# Antibody Fv design against glutamine-synthetase adenylyltransferase

The target is glutamine-synthetase adenylyltransferase from Actinomycetota, possibly a single domain of it.

Target sequence: MAGDPELGERFRELIDPLRYPGTGVPERDLMEIRRIKARIETERLPRGADPTTHTKIGRGGLADVEWTVQLLQLRHGHAVPDLRTTRTRAALAAAAAAGLVEQEDAEVLDAAWVLASRVRAAVMLVRGRAGDSFPGDARELAGVARYLGYGVGHSGELLDDYRRTTRRARHAVERLFYGTE

Starting Fv, numbered sequentially along each chain: VH: DVQLQESGPSLVKPSQTLSLTCSVTGDSVTSGRWSWIRKFPGNRLEYMGYVRDKDSIYYNPSLKSRISITRDTSKNQYYLDLNSVTTEDTATYYCANLLNGYWGQGTLVTVSA VL: DIVLTQSPATLSVTPGNSVSLSCRASQSVQRALHWYQQKSHESPRLLIKAAAIKMSGIPSRFSGSGSGTDFTLSINSVETEDFGMYFCQQNANRLPTFGGGTKLEIK

All structures and outcomes here are computed predictions, and none has been checked by experiment.

## The acidic patch and the nonpolar face

Step 1. What does VH Ser31Glu + VH Arg52Gln + VL Asn91Tyr do to the starting design?

Prediction: A large loss. Originally, VH Ser31 rests against target Arg175, VH Arg52 forms salt bridges with target Glu102 and Asp105, and VL Asn91 hydrogen-bonds to the backbone of target Gly99. The model cannot place the variant reliably. Removing a positive charge beside acidic residues is a plausible cause, but the mutations cannot be separated.

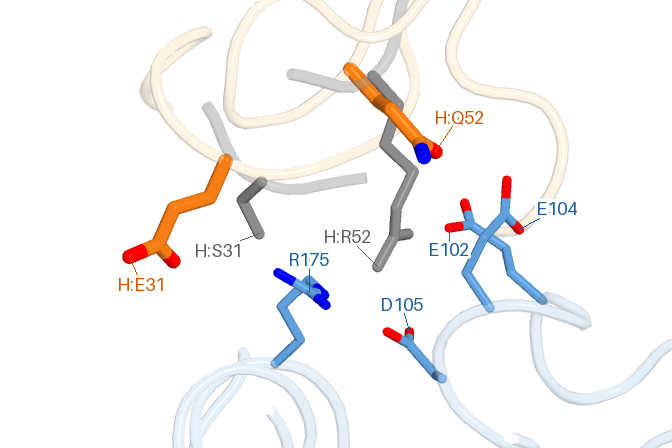
VH Arg52Gln and Ser31Glu are laid onto the earlier pose near target Glu102, Glu104, Asp105 and Arg175, with old side chains gray, new ones orange and target residues blue. Throughout, dashed lines are the polar contacts of just the one model drawn; only those that persist from model to model count as bonds in the text.

Step 2. How does VL Arg31Thr fare?

Prediction: It underperforms badly in silico. This CDR-L1 arginine lies against target Val80 and Ala98 and hydrogen-bonds to the backbone of target Ala79. With threonine, no dependable binding arrangement emerges. Its short, branched side chain may be unable to cover that surface.

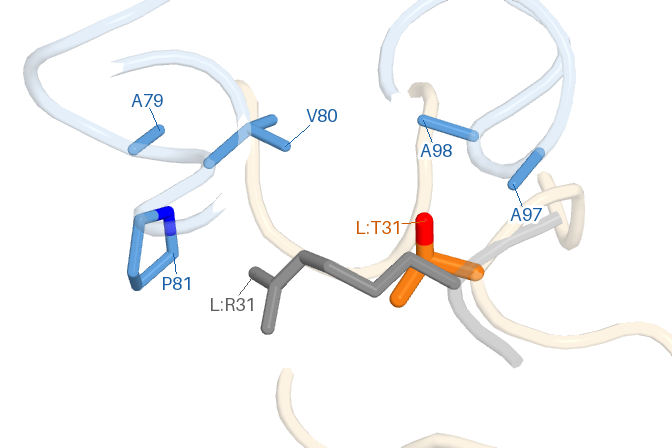
VL Arg31Thr is shown with target Ala79, Val80, Pro81 and Ala98.

Step 3. What follows from VH Arg33Tyr + VL Ala32Phe + VL Lys49Gln?

Prediction: The variant is far less likely to bind, by the model. VH Arg33 had a salt bridge to target Glu104 and a backbone hydrogen bond with target Glu102. VL Ala32 touched target Ala98, and framework VL Lys49 touched target Leu100. The variant's placement is too uncertain to show whether lost charge or added bulk is responsible.

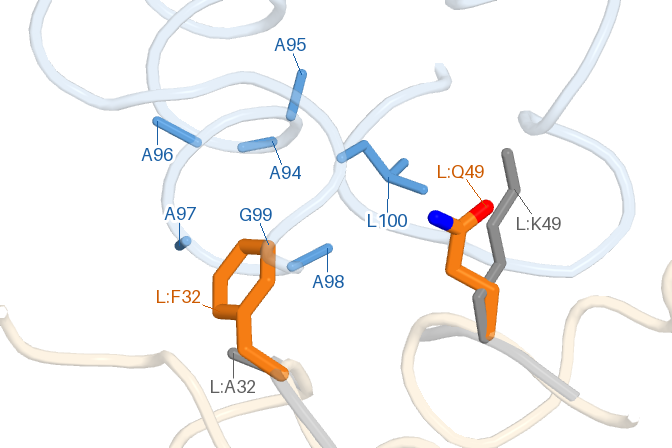
VL Ala32Phe and Lys49Gln are laid onto the earlier pose near target Ala98, Gly99 and Leu100.

## Around target Glu104

Step 4. What is the effect of VH Tyr50Phe?

Prediction: A gain, and this becomes the best design so far. The CDR-H2 tyrosine hydrogen-bonded to target Glu104, whereas phenylalanine lacks the hydroxyl and only grazes it. That bond is evidently dispensable in the model, although the contacts do not explain why losing it helps.

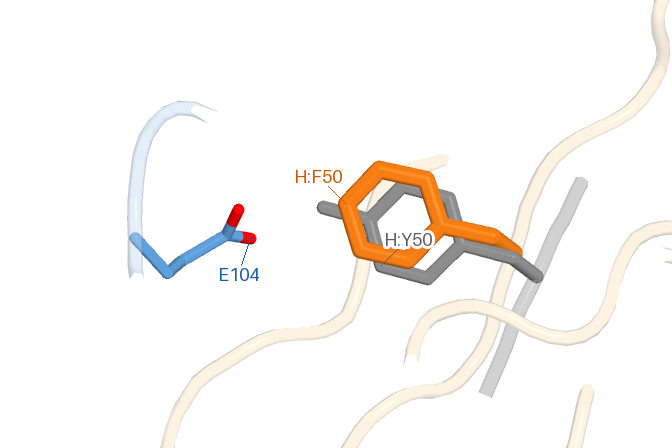
VH Tyr50Phe is shown with target Glu104.

Step 5. With VH Phe50 in place, how does VH Arg52Tyr compare?

Prediction: It underperforms in silico. Tyrosine still lies against target Glu104, hydrogen-bonds to target Asp105 and Arg175, and removes the positive charge close to Arg175. However, the salt bridges from this position to target Glu102 and Asp105 disappear. VH Arg33 trades its backbone bond with Glu102 for a salt bridge, which apparently does not compensate.

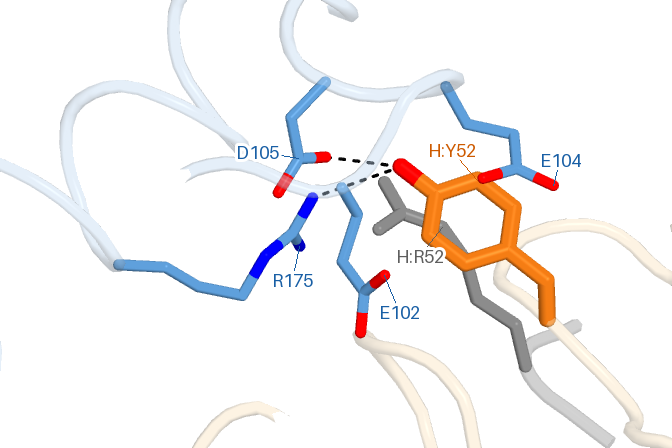
VH Arg52Tyr is shown with target Glu102, Glu104, Asp105 and Arg175.

Step 6. What happens with VH Arg33Tyr alone?

Prediction: A large loss. The CDR-H1 arginine engaged both target Glu102 and Glu104, and with tyrosine the model finds no convincing fit. A neutral ring cannot reproduce the salt bridge to Glu104, so this mutation may have been enough to account for step 3.

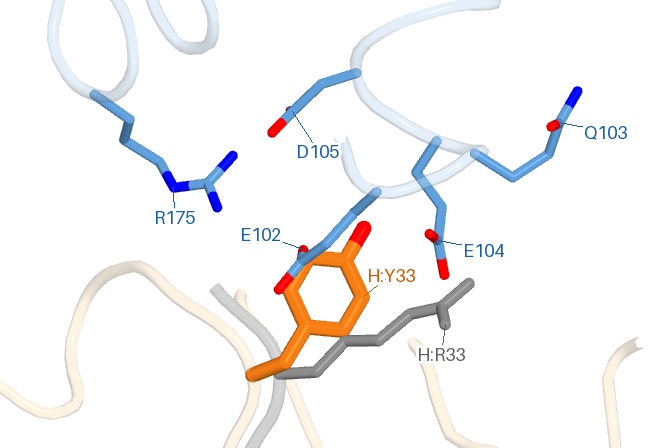
VH Arg33Tyr is laid onto the earlier pose near target Glu102 and Glu104.

## The CDR-L1 and heavy-chain contacts

Step 7. Where does VL Arg31Leu leave the design?

Prediction: Essentially unchanged, so VL Arg31 stays. In the best design so far, the arginine lies across target Val80, Pro81 and Ala98. Leucine retains the Val80 and Ala98 contacts. Together with the threonine result, this suggests that the site needs nonpolar reach more than charge.

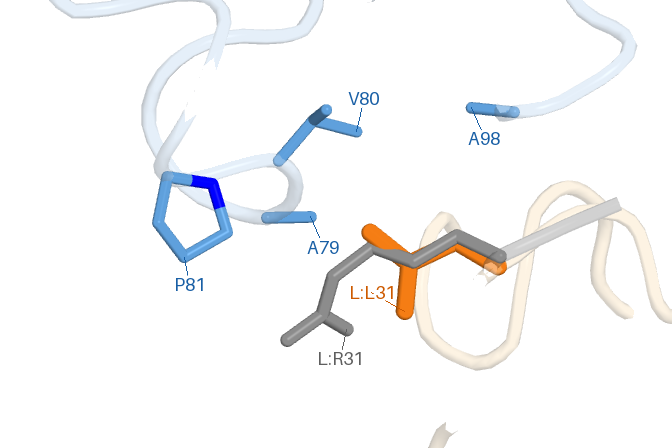
VL Arg31Leu is shown with target Val80, Pro81 and Ala98.

Step 8. What does VH Tyr102Lys + VL Val29Gly + VL Gln30Glu bring?

Prediction: Binding becomes less likely, by the model. VH position 102 has no lasting target contact with either residue. VL Gly29 loses valine's faint touch on target Ala97, while VL Glu30 sits more closely against it than glutamine did. Elsewhere, VL Arg31 leaves target Val80, and VL Ala50 and Ile53 leave target Leu100. Glycine may loosen CDR-L1, but its effect is not isolated.

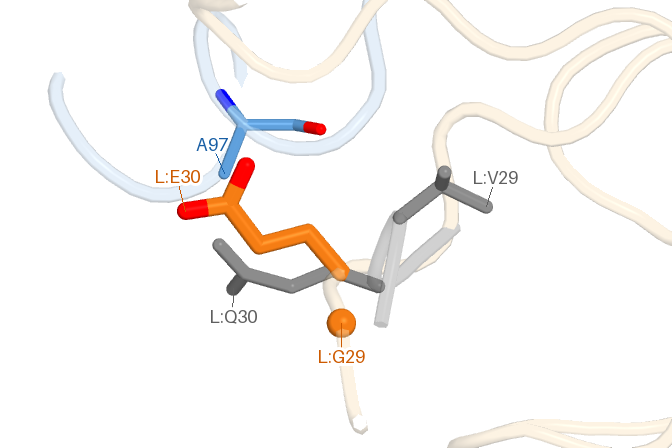
VL Gln30Glu and Val29Gly are shown with target Ala97.

Step 9. How does the model judge VH Arg52His?

Prediction: It falls far behind the best design so far. Histidine, shorter and mostly neutral, hydrogen-bonds to target Arg175 but loses arginine's contacts with the acidic patch. VL His34 and Asn91 settle against target Gly99, while VL Arg31 slips off target Val80 and Pro81. Again, the missing salt bridges seem costly.

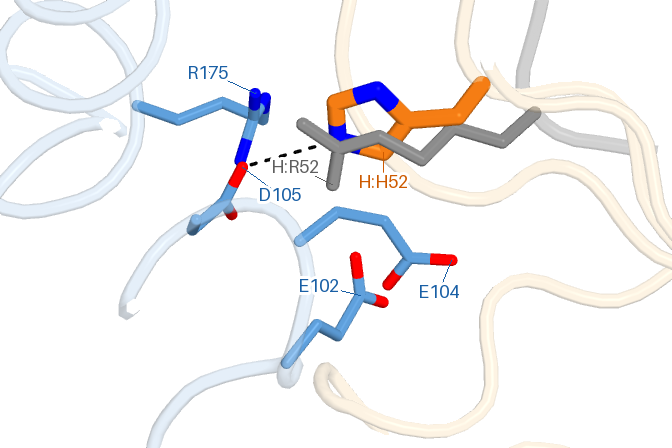
VH Arg52His is shown with target Glu102, Glu104, Asp105 and Arg175.

Step 10. What comes of VH Ser31Asn + VL Arg31Tyr + VL Asn93Thr?

Prediction: The variant outperforms in silico, and all three mutations carry forward. VH Asn31 rests against target Arg175, which serine by now only brushed. VL Tyr31 covers target Val80, Pro81 and Ala98 as arginine did, with a ring well suited to nonpolar surfaces. VL position 93 makes no persistent contact before or after. No single mutation can take the credit.

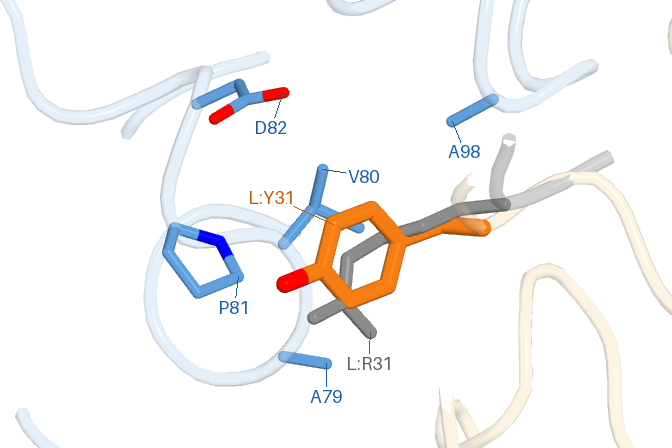
VL Arg31Tyr is shown with target Val80, Pro81 and Ala98.

Step 11. What results from VH Asn31Thr + VH Arg33His + VL Ile53Tyr?

Prediction: A large loss. VH Thr31 keeps the contact with target Arg175. VH His33 hydrogen-bonds to target Glu102 and Glu104 but lacks the salt bridge, and VH Ser56 no longer nestles against Glu104. VL Tyr53 touches target His76 and His78, giving up isoleucine's contacts with target Ala79 and Leu100. VL Asn91 regains its starting bond to target Gly99. The lost charge and lost nonpolar contacts could both contribute.

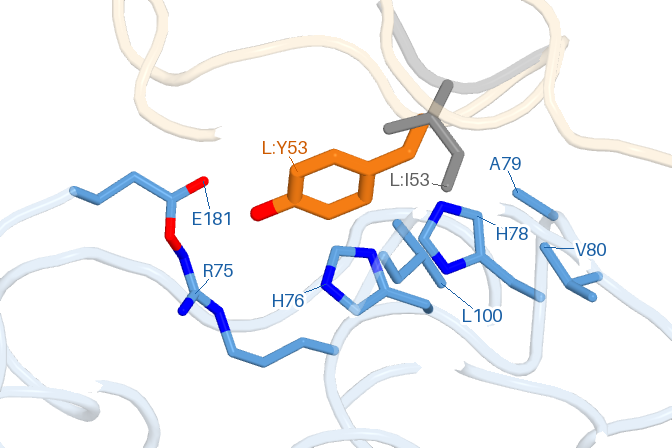
VL Ile53Tyr is shown with target His76, His78, Ala79 and Leu100.

## The CDR-H2 and CDR-L3 loops

Step 12. How does VH Arg52Tyr fare in the updated design?

Prediction: It is much less likely to bind, by the model. Tyrosine touches target Glu104 and hydrogen-bonds to target Asp105, but cannot supply arginine's salt bridges. The Fv also shifts on the target, and VH Ser56 loses its close fit against Glu104. The arginine may help hold the binding orientation.

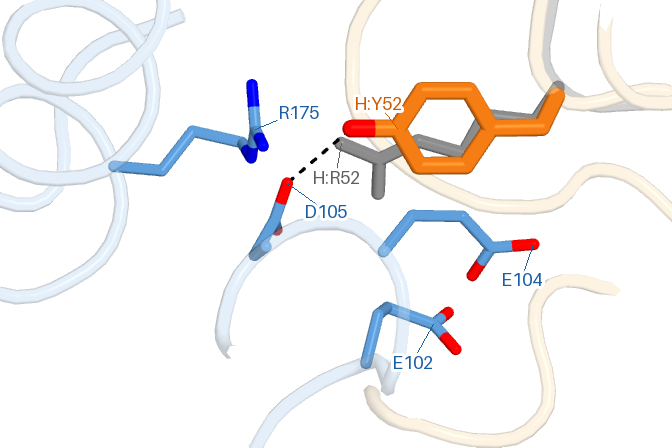
VH Arg52Tyr is shown beside target Glu102, Glu104, Asp105 and Arg175.

Step 13. What does VH Ser56Asn do?

Prediction: No appreciable change, and serine is kept. Asparagine remains against target Glu104 without serine's hydrogen bond. As at VH position 50, a neutral hydrogen bond to this glutamate appears optional.

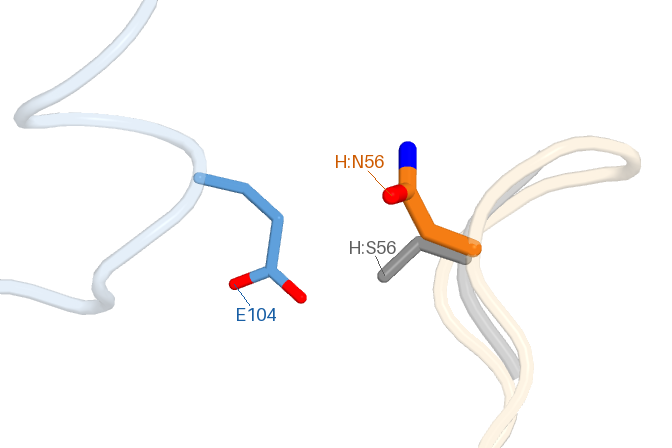
VH Ser56Asn is shown with target Glu104.

Step 14. What is the outcome of VL Pro96Asn?

Prediction: A gain, which carries forward. Neither residue makes sustained contact with the target, but nearby VL Asn91 recovers its hydrogen bond to the backbone of target Gly99. Replacing the rigid proline may let CDR-L3 adjust, making the benefit indirect.

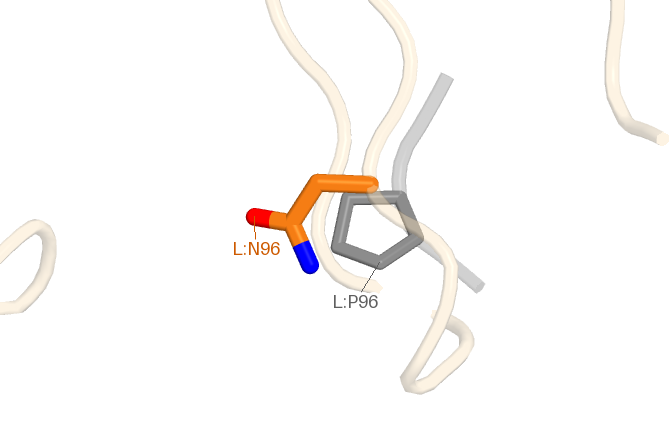
VL Pro96Asn is shown with no target residue close enough to draw.

Step 15. How does VH Phe50Tyr + VH Arg52Tyr + VH Ser56Asn compare?

Prediction: It underperforms in silico. VH Tyr50 restores a hydrogen bond to target Glu104, while VH Asn56 drops one. VH Tyr52 hydrogen-bonds to target Asp105 and Arg175 in place of arginine's salt bridges, and VH Arg33 adds a salt bridge to target Glu102. The loss fits the earlier Arg52 replacements, though the other mutations may contribute.

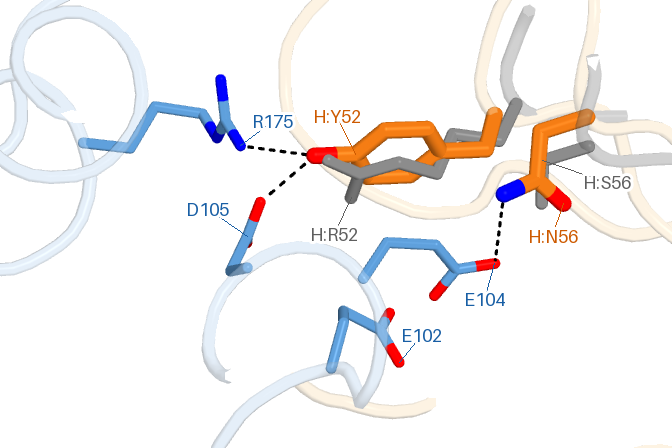
VH Arg52Tyr and Ser56Asn are shown with target Glu102, Glu104, Asp105 and Arg175.

## The whole interface

The overall best is the design from step 14, carrying VH Ser31Asn + VH Tyr50Phe + VL Arg31Tyr + VL Asn93Thr + VL Pro96Asn. It shows a large predicted gain over the start, and the model places it with confidence.

Final Fv: VH: DVQLQESGPSLVKPSQTLSLTCSVTGDSVTNGRWSWIRKFPGNRLEYMGFVRDKDSIYYNPSLKSRISITRDTSKNQYYLDLNSVTTEDTATYYCANLLNGYWGQGTLVTVSA VL: DIVLTQSPATLSVTPGNSVSLSCRASQSVQYALHWYQQKSHESPRLLIKAAAIKMSGIPSRFSGSGSGTDFTLSINSVETEDFGMYFCQQNATRLNTFGGGTKLEIK

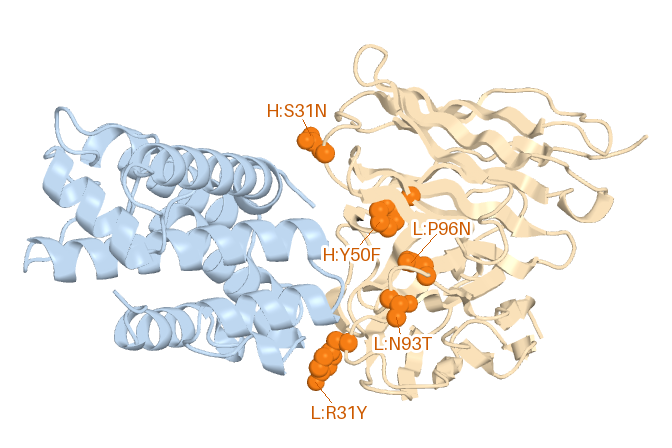
The final complex shows the target in pale blue, the binder in pale orange and the side chains changed from the start as orange spheres.

The predictions favor long, positively charged side chains facing target Glu102, Glu104 and Asp105. VH Arg33 and Arg52 fill that role, even with target Arg175 close by. Beside them, phenylalanine is preferred to tyrosine at VH 50, serine or asparagine serves at VH 56, and VH Asn31 meets Arg175.

On the nonpolar face, the model favors a sizeable side chain at VL 31, such as tyrosine, over target Val80, Pro81 and Ala98. The best design also keeps VH Leu99 and VL Lys49, Ala50 and Ile53 around target Leu100. Asparagine is preferred to proline at VL 96, perhaps because it helps VL Asn91 reach the backbone of target Gly99.

The predictions argue against threonine at VL 31, against combinations that loosen the contacts with target Leu100, and above all against trading either VH Arg33 or Arg52 for a neutral side chain, even one that forms new hydrogen bonds.